Engineer: The target is a class I SAM-dependent methyltransferase from Campylobacter concisus, possibly one domain of it: MAVFESYYNDFYKELSKIDMQNNSFSKIEDMLPKLYGNEEFLDIGCGYGSVSYELIKKGFSVSGVEINNEALKVLLDRGFKIYKKDISESLNINERFNIVLLLDVLEHVFDPMRLLEESVKLINRDNNDINAGGGVYHN

The starting design is an 84-residue minibinder: MKRRRPLLVIRAREKDGDDEGYIDISVDSDDAEAFKESIEEFLENYGLKSKNPRIRRVAAALLELIRKYPSIRDIALRIEAVRG

The two are predicted to dock like this:
């Protein structure tokens, strides 16, 4: 059983590479770490979500940042959690994510450093980041 | 030493479309200094020397980010360069 499952997975992976030469998910799959199934993704500037929809199909939580109304309709149908925002402006997202995707967006924004810094702040690195410094935040 | 789960995954293309080249920077190291040196060397030697001003701007921003936040180790980056 394990040998057959391994052979099947390798065979399917190779077919996926050949079939997906025009599909950008296969181009980012090699960039991802080992996934455990509970990771939360944010796809900034996700368009119609064709790339990260593959993650939703695998059962991951994916949130998308997009402004285009036609894209938003498709994203909702595909099961994305939506942030309707213009990525050229401040995102003002108060949630954190395990993996933040910036796919084909940095080269199109006027200030990529601003977007990069905002994106880094959206990463939930681990439990140590929550307790760093031991500060008290009371109004 | 185990890889941290949180990642920033970046892919930048020189043009919109499927026939573009790309620059792939994959991170699989807990060694912050080795990661930083490898990424800086790549960005300085290829990103900043790209003939595409958009890619040069992205490379400059990434260098500034890595230098401003020296403990960043969880960036997966793909910058696609158009073949001439």
């Amino acid at each position: 059983m394990a040998v057959f499952e391994s052979y099947y997975n390798d065979f399917y992976k190779e077919l996926s590479k050949i079939d997906m030469q025009n599909n950008s998910f296969s181009k980012i799959e090699d960039m991802l770490p080992k996934l455990y199934g509970n990771e939360e993704f944010l796809d900034i500037g996700c368009g119609y979500g064709s790339v990260s929809y593959e993650l939703i199909k695998k059962g991951f939580s994916v949130s998308g940042v997009e402004i285009n109304n036609e894209a938003l309709k498709v994203l909702l149908d595909r099961g994305f959690k939506i942030y309707k925002k213009d990525i050229s402006e401040s995102l003002n997202i108060n949630e954190r994510f395990n993996i933040v995707l910036l796919l084909d967006v940095l080269e199109h924004v006027f200030d990529p450093m601003r977007l990069l810094e905002e994106s880094v702040k959206l990463i939930n690195r681990d439990n140590n980041d929550i307790n760093a410094g031991g500060g008290v935040y009371h109004n | 030493m185990k890889r941290r789960r949180p990642l920033l995954v970046i892919r930048a293309r020189e043009k919109d479309g499927d026939d573009e080249g790309y620059i792939d920077i994959s991170v699989d190291s807990d060694d912050a200094e080795a990661f930083k040196e490898s990424i800086e060397e790549f960005l300085e030697n290829y990103g900043l020397k790209s003939k595409n001003p958009r890619i040069r701007r992205v490379a400059a921003a990434l260098l500034e980010l890595i230098r401003k936040y020296p403990s960043i180790r969880d960036i997966a980056l793909r910058i696609e360069a158009v073949r001439g």

How does it sit?

Analyst: Every structure and binding outcome here is predicted, not measured. The binder's first strand pairs with the target's backbone from N98 to D104. Its second helix lies against target L106, E107 and the helix spanning P112 to V120, while its third strand meets target M31.

Engineer: Does the R11P swap in the binder enhance binding?

Analyst: No, it reduces predicted binding. In the first strand, R11 makes backbone hydrogen bonds with target L102 and D104, plus a salt bridge to D104. With proline, no reliable pose emerges, plausibly because it lacks both the charge and the backbone NH needed for pairing.

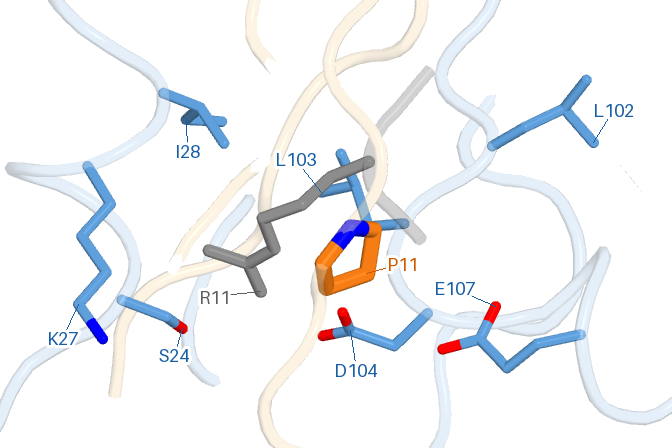
R11P overlaid on the earlier pose near target L102, L103 and D104, with the old side chain gray, the new one orange and target residues blue. Dashes in these pictures mark polar contacts in a single prediction; a bond that most other predictions lack is treated as absent in the text.

Engineer: How does L65V alter the interaction?

Analyst: The predicted interaction is diminished. From the second helix, L65 reaches target M113, L116, E117 and V120. The valine variant has no dependable placement; its shorter, branched side chain may underfill that patch and suit the helix less well.

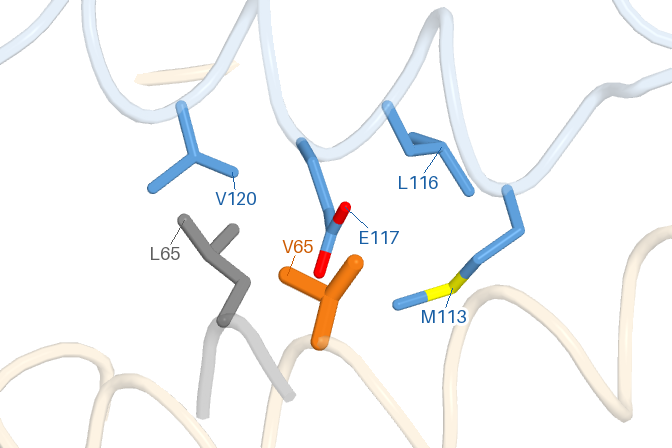
L65V beside target M113, L116, E117 and V120.

Engineer: Describe the change in predicted affinity from E64Y.

Analyst: Predicted affinity falls. E64, on the same helix, rests against target M113, and tyrosine leaves the docking uncertain. A bulky ring may fit poorly here, or the lost charge may matter.

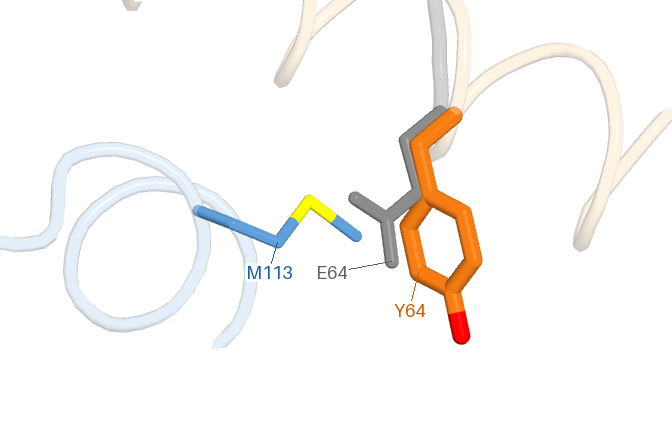
E64Y overlaid on the earlier pose beside target M113.

Engineer: Is complex formation favoured or disfavoured by R57W?

Analyst: Disfavoured, in the prediction. The binder's helical R57 lies against target P112, but the variant finds no convincing pose. Rigid tryptophan perhaps cannot follow the surface as flexible arginine does.

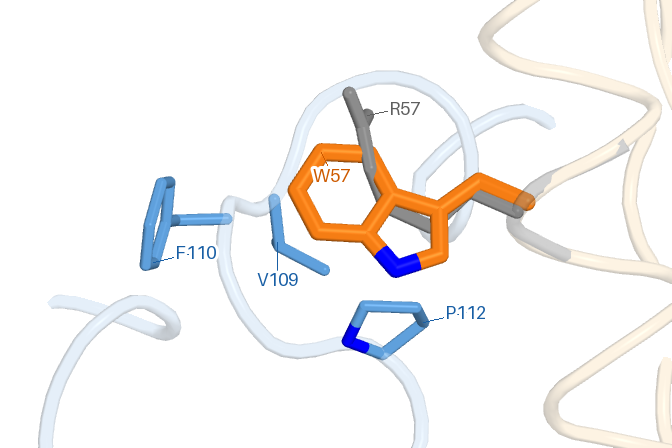
R57W overlaid on the earlier pose near target V109, F110 and P112.

Engineer: Which binds more tightly, L8F or the incumbent, our best design so far?

Analyst: The incumbent, still the starting design, is predicted to. Its first-strand L8 nestles against target V100, L102 and I123. Phenylalanine is also hydrophobic but yields no trustworthy complex, suggesting a limit on size or shape.

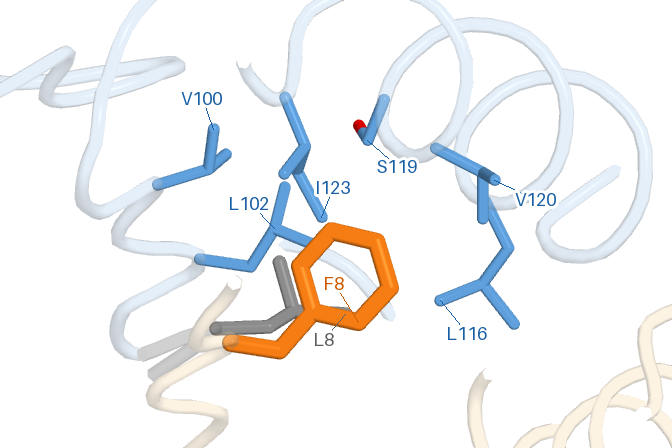
L8F among target V100, L102, L116 and I123.

Engineer: How does A12N alter recognition of the target?

Analyst: Predicted recognition worsens. A12, in the first strand, only grazes target D104 and E107, and the variant cannot be placed reliably. Those faint contacts explain little, though a polar side chain may be unwelcome here.

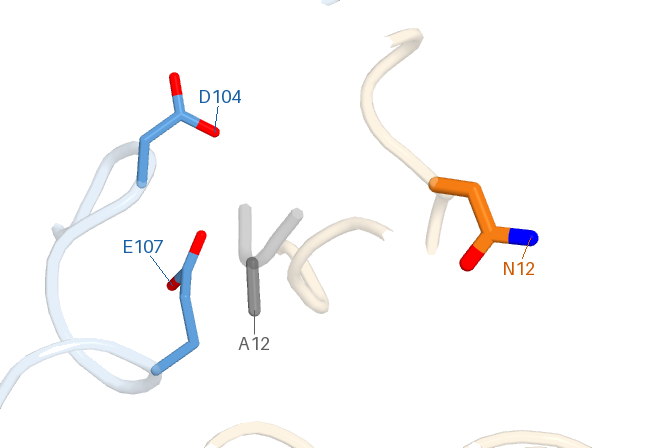
A12N overlaid on the earlier pose near target D104 and E107.

Engineer: Does D24G enhance binding?

Analyst: No, predicted binding is essentially unaltered. D24, in the second strand, just brushes target M31, and glycine makes no lasting contact. That touch appears dispensable, and the swap is not kept.

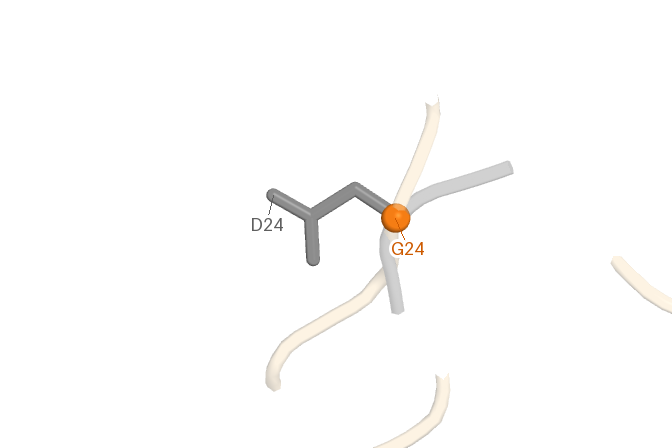
D24G with the old binder overlaid on the new pose and no target residue near enough to draw.

Engineer: What does V9L do to the interaction?

Analyst: The modelled interaction is diminished. Binder V9 sits against target M31 and L101 while its backbone pairs with V100 and L102. Leucine leaves the pose unresolved, perhaps because its extra length crowds the paired strands.

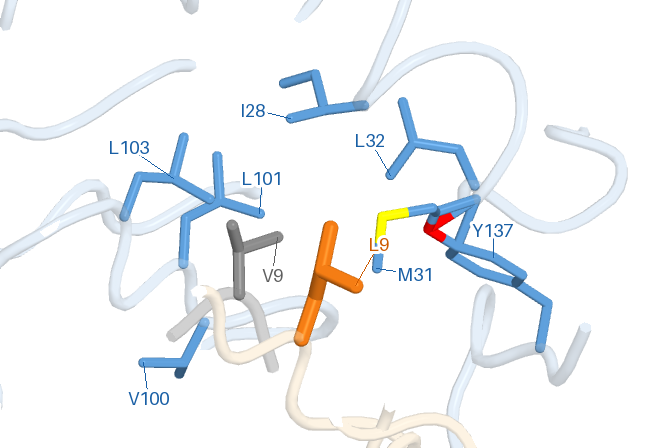
V9L among target M31, V100, L101 and L103.

Engineer: What happens to predicted affinity with A12L?

Analyst: Predicted affinity rises sharply, and this variant becomes the incumbent. Leucine keeps alanine's light contact with target D104 and E107 and also brushes L106. The pose shifts, bringing binder R4 against target Y36 and E39, and binder I75 against target V120. The gain may owe as much to that repositioning as to the added hydrophobic surface.

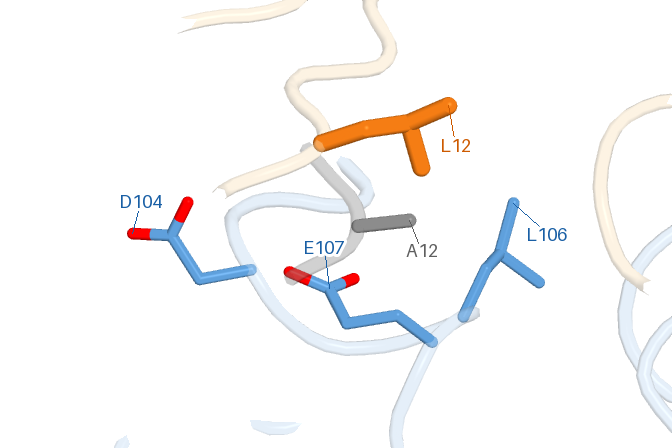
A12L beside target D104, L106 and E107.

Engineer: Is complex formation favoured or disfavoured by S26N?

Analyst: Strongly disfavoured, as modelled. Second-strand S26 has no persistent target contact, whereas asparagine skims target M31. The binder moves and its R4 loses target Y36, but these small changes hardly explain so large a drop.

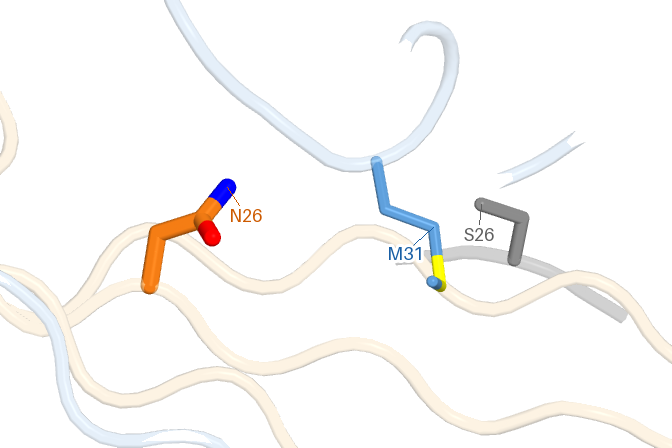
S26N near target M31, with the old binder overlaid on the new pose.

Engineer: Compare Y69H with the incumbent: which binds more tightly?

Analyst: The incumbent, by a wide predicted margin. Y69, in the loop after the second helix, both leans on target E117 and hydrogen-bonds to it. Histidine keeps only the bond, in a shifted pose where binder R11 gains packing against target D104. The larger ring's packing may be what counts.

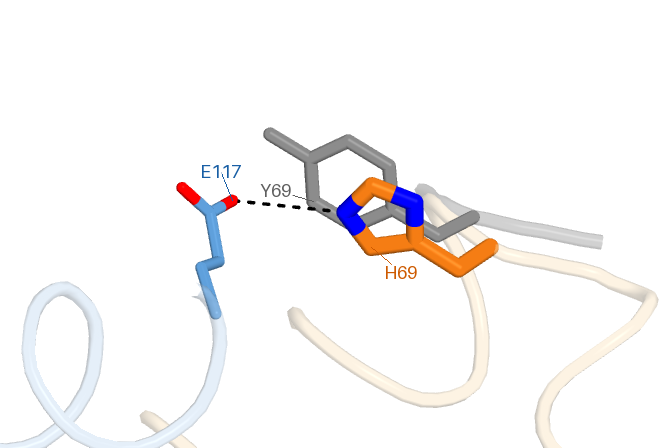
Y69H near target E117, with the old binder overlaid on the new pose.

Engineer: How does E64W alter recognition?

Analyst: Predicted recognition worsens greatly. Tryptophan covers target E117 as well as M113, and binder L65 loses both. The shifted pose adds a few contacts elsewhere but breaks the salt bridge from binder R11 to target D104. Together with E64Y, this suggests that aromatic bulk at 64 disturbs its surroundings.

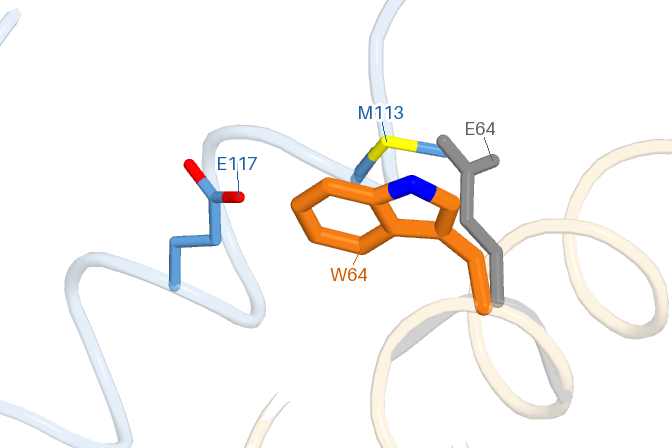
E64W beside target M113 and E117.

Engineer: Does R13K enhance binding?

Analyst: No, it greatly reduces predicted binding. At this first-strand position, lysine retains packing against target D104 and the backbone hydrogen bond to E107, but loses the D104 salt bridge. Binder R4 also lets go of target Y36 and E39, and binder R11 of target I28. Arginine's reach and forked tip seem to matter beyond its charge.

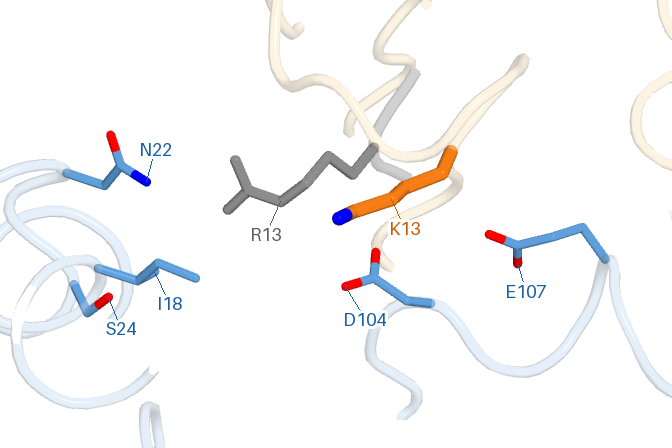
R13K near target D104 and E107.

Engineer: State how P6G alters the interaction.

Analyst: The predicted interaction is much diminished. P6, just before the first strand, presses against target I123; glycine merely grazes N98, I123 and N124. Binder R4 also loses its packing on target E39. Proline's rigidity may hold this loop in position.

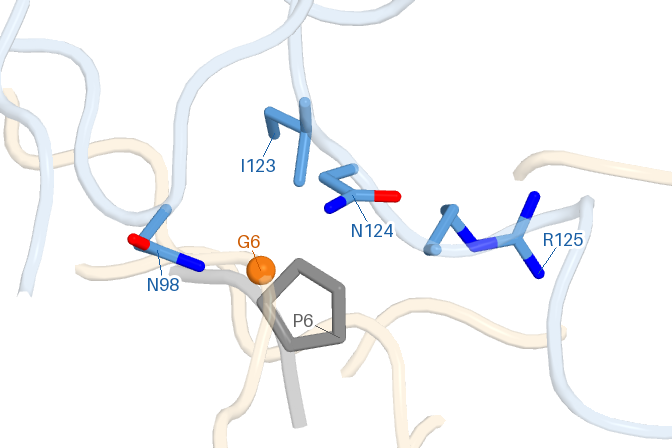
P6G near target N98, I123 and N124.

Engineer: Describe the change in predicted affinity from L12K.

Analyst: Predicted affinity falls steeply. Binder L12 lightly touches target D104, L106 and E107, while lysine gives no credible pose despite the nearby acids. As with asparagine, the likely lesson is that this position prefers a nonpolar side chain.

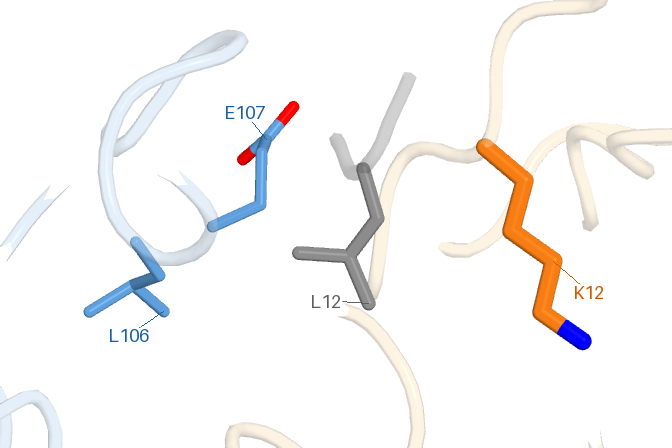
L12K overlaid on the earlier pose near target L106 and E107.

Engineer: Is complex formation favoured or disfavoured by D74H?

Analyst: Strongly favoured in the prediction, so it joins A12L in the incumbent. Third-strand D74 has no stable target contact, but histidine settles against target P33, and rings often stack well on proline. As the pose shifts, binder L12 packs against target E107 and binder R78 forms a salt bridge with target D30. Those gains apparently outweigh binder L8 losing target L102 and binder I75 losing target V120 and I123.

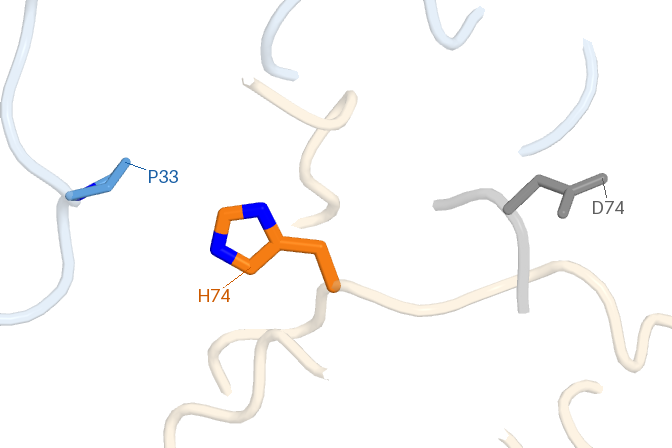
D74H beside target P33, with the old binder overlaid on the new pose.

Engineer: Which binds more tightly, Y69F or the incumbent?

Analyst: Neither; they are predicted to be about equivalent, so tyrosine stays. Phenylalanine gives up the hydrogen bond to target E117 but lies against E117 and V120, and the shifted pose adds packing between binder K68 and target E117. Alongside Y69H, this suggests the six-membered ring matters more than the bond.

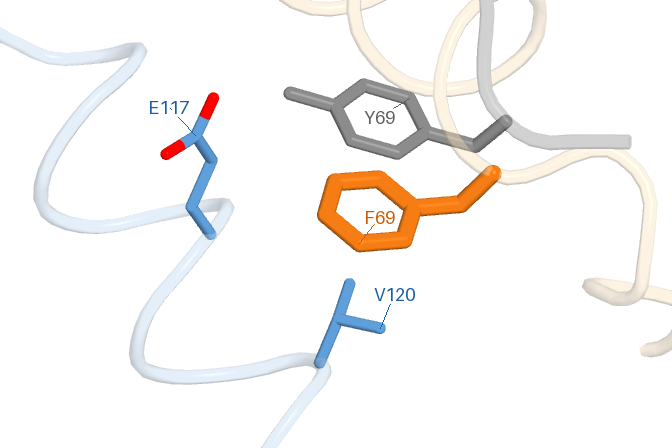
Y69F beside target E117 and V120.

Engineer: How does L7S alter recognition?

Analyst: Modelled recognition worsens. Like leucine, serine in this first-strand position contacts target P33 and I99 and pairs with the backbone of N98 and V100. The unchanged partners leave the loss unexplained, though serine probably buries less hydrophobic surface.

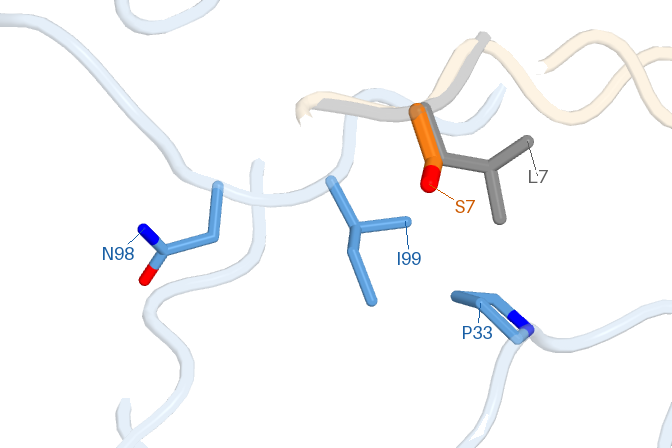
L7S beside target P33, N98 and I99.

Engineer: Does L12A, restoring the original alanine, enhance binding?

Analyst: No, it reduces predicted binding. Binder L12 now rests against target L106 and E107, whereas alanine scarcely reaches E107 and the pose moves. Leucine therefore seems to contribute even with D74H present.

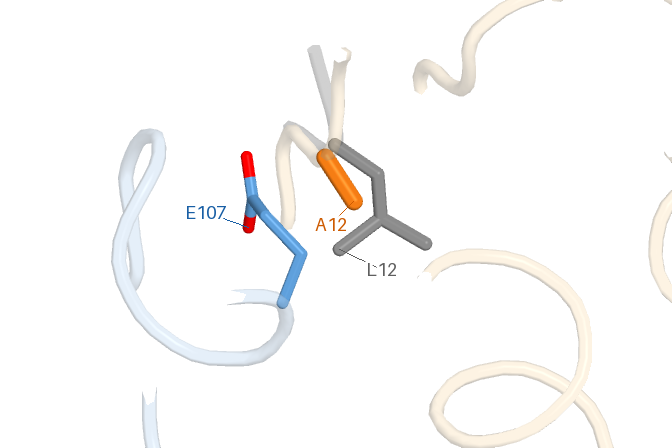
L12A near target E107, with the old binder overlaid on the new pose.

Engineer: Which design is best overall?

Analyst: A12L+D74H, which has a confidently modelled interface and is predicted to bind far better than the start. Its sequence is: MKRRRPLLVIRLREKDGDDEGYIDISVDSDDAEAFKESIEEFLENYGLKSKNPRIRRVAAALLELIRKYPSIRHIALRIEAVRG

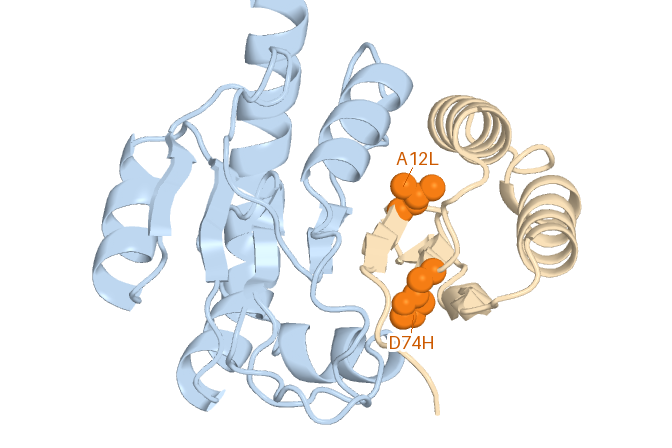
The whole final complex, with the target pale blue, the binder pale orange and the A12L+D74H side chains as orange spheres.

Engineer: What does this target want from a binder?

Analyst: The predictions favour a first strand paired with target N98 to D104, carrying closely fitted hydrophobic side chains: leucine at binder positions 7 and 8, valine at 9, and leucine at 12 beside target L106. They favour proline at 6 leading into that strand, and arginines at 11 and 13 for target D104.

Against the target's P112 to V120 helix, they favour binder R57, E64 and L65, with tyrosine or phenylalanine at 69. On the third strand, they favour histidine at 74 facing target P33.

They disfavour proline at binder position 11, extra bulk at 8 or 9, large aromatics at 57 or 64, and the smaller side chains tried at 6, 7, 65 and 69. Asparagine or lysine at 12 also fares poorly, and even the mild-looking R13K and S26N carry large predicted costs.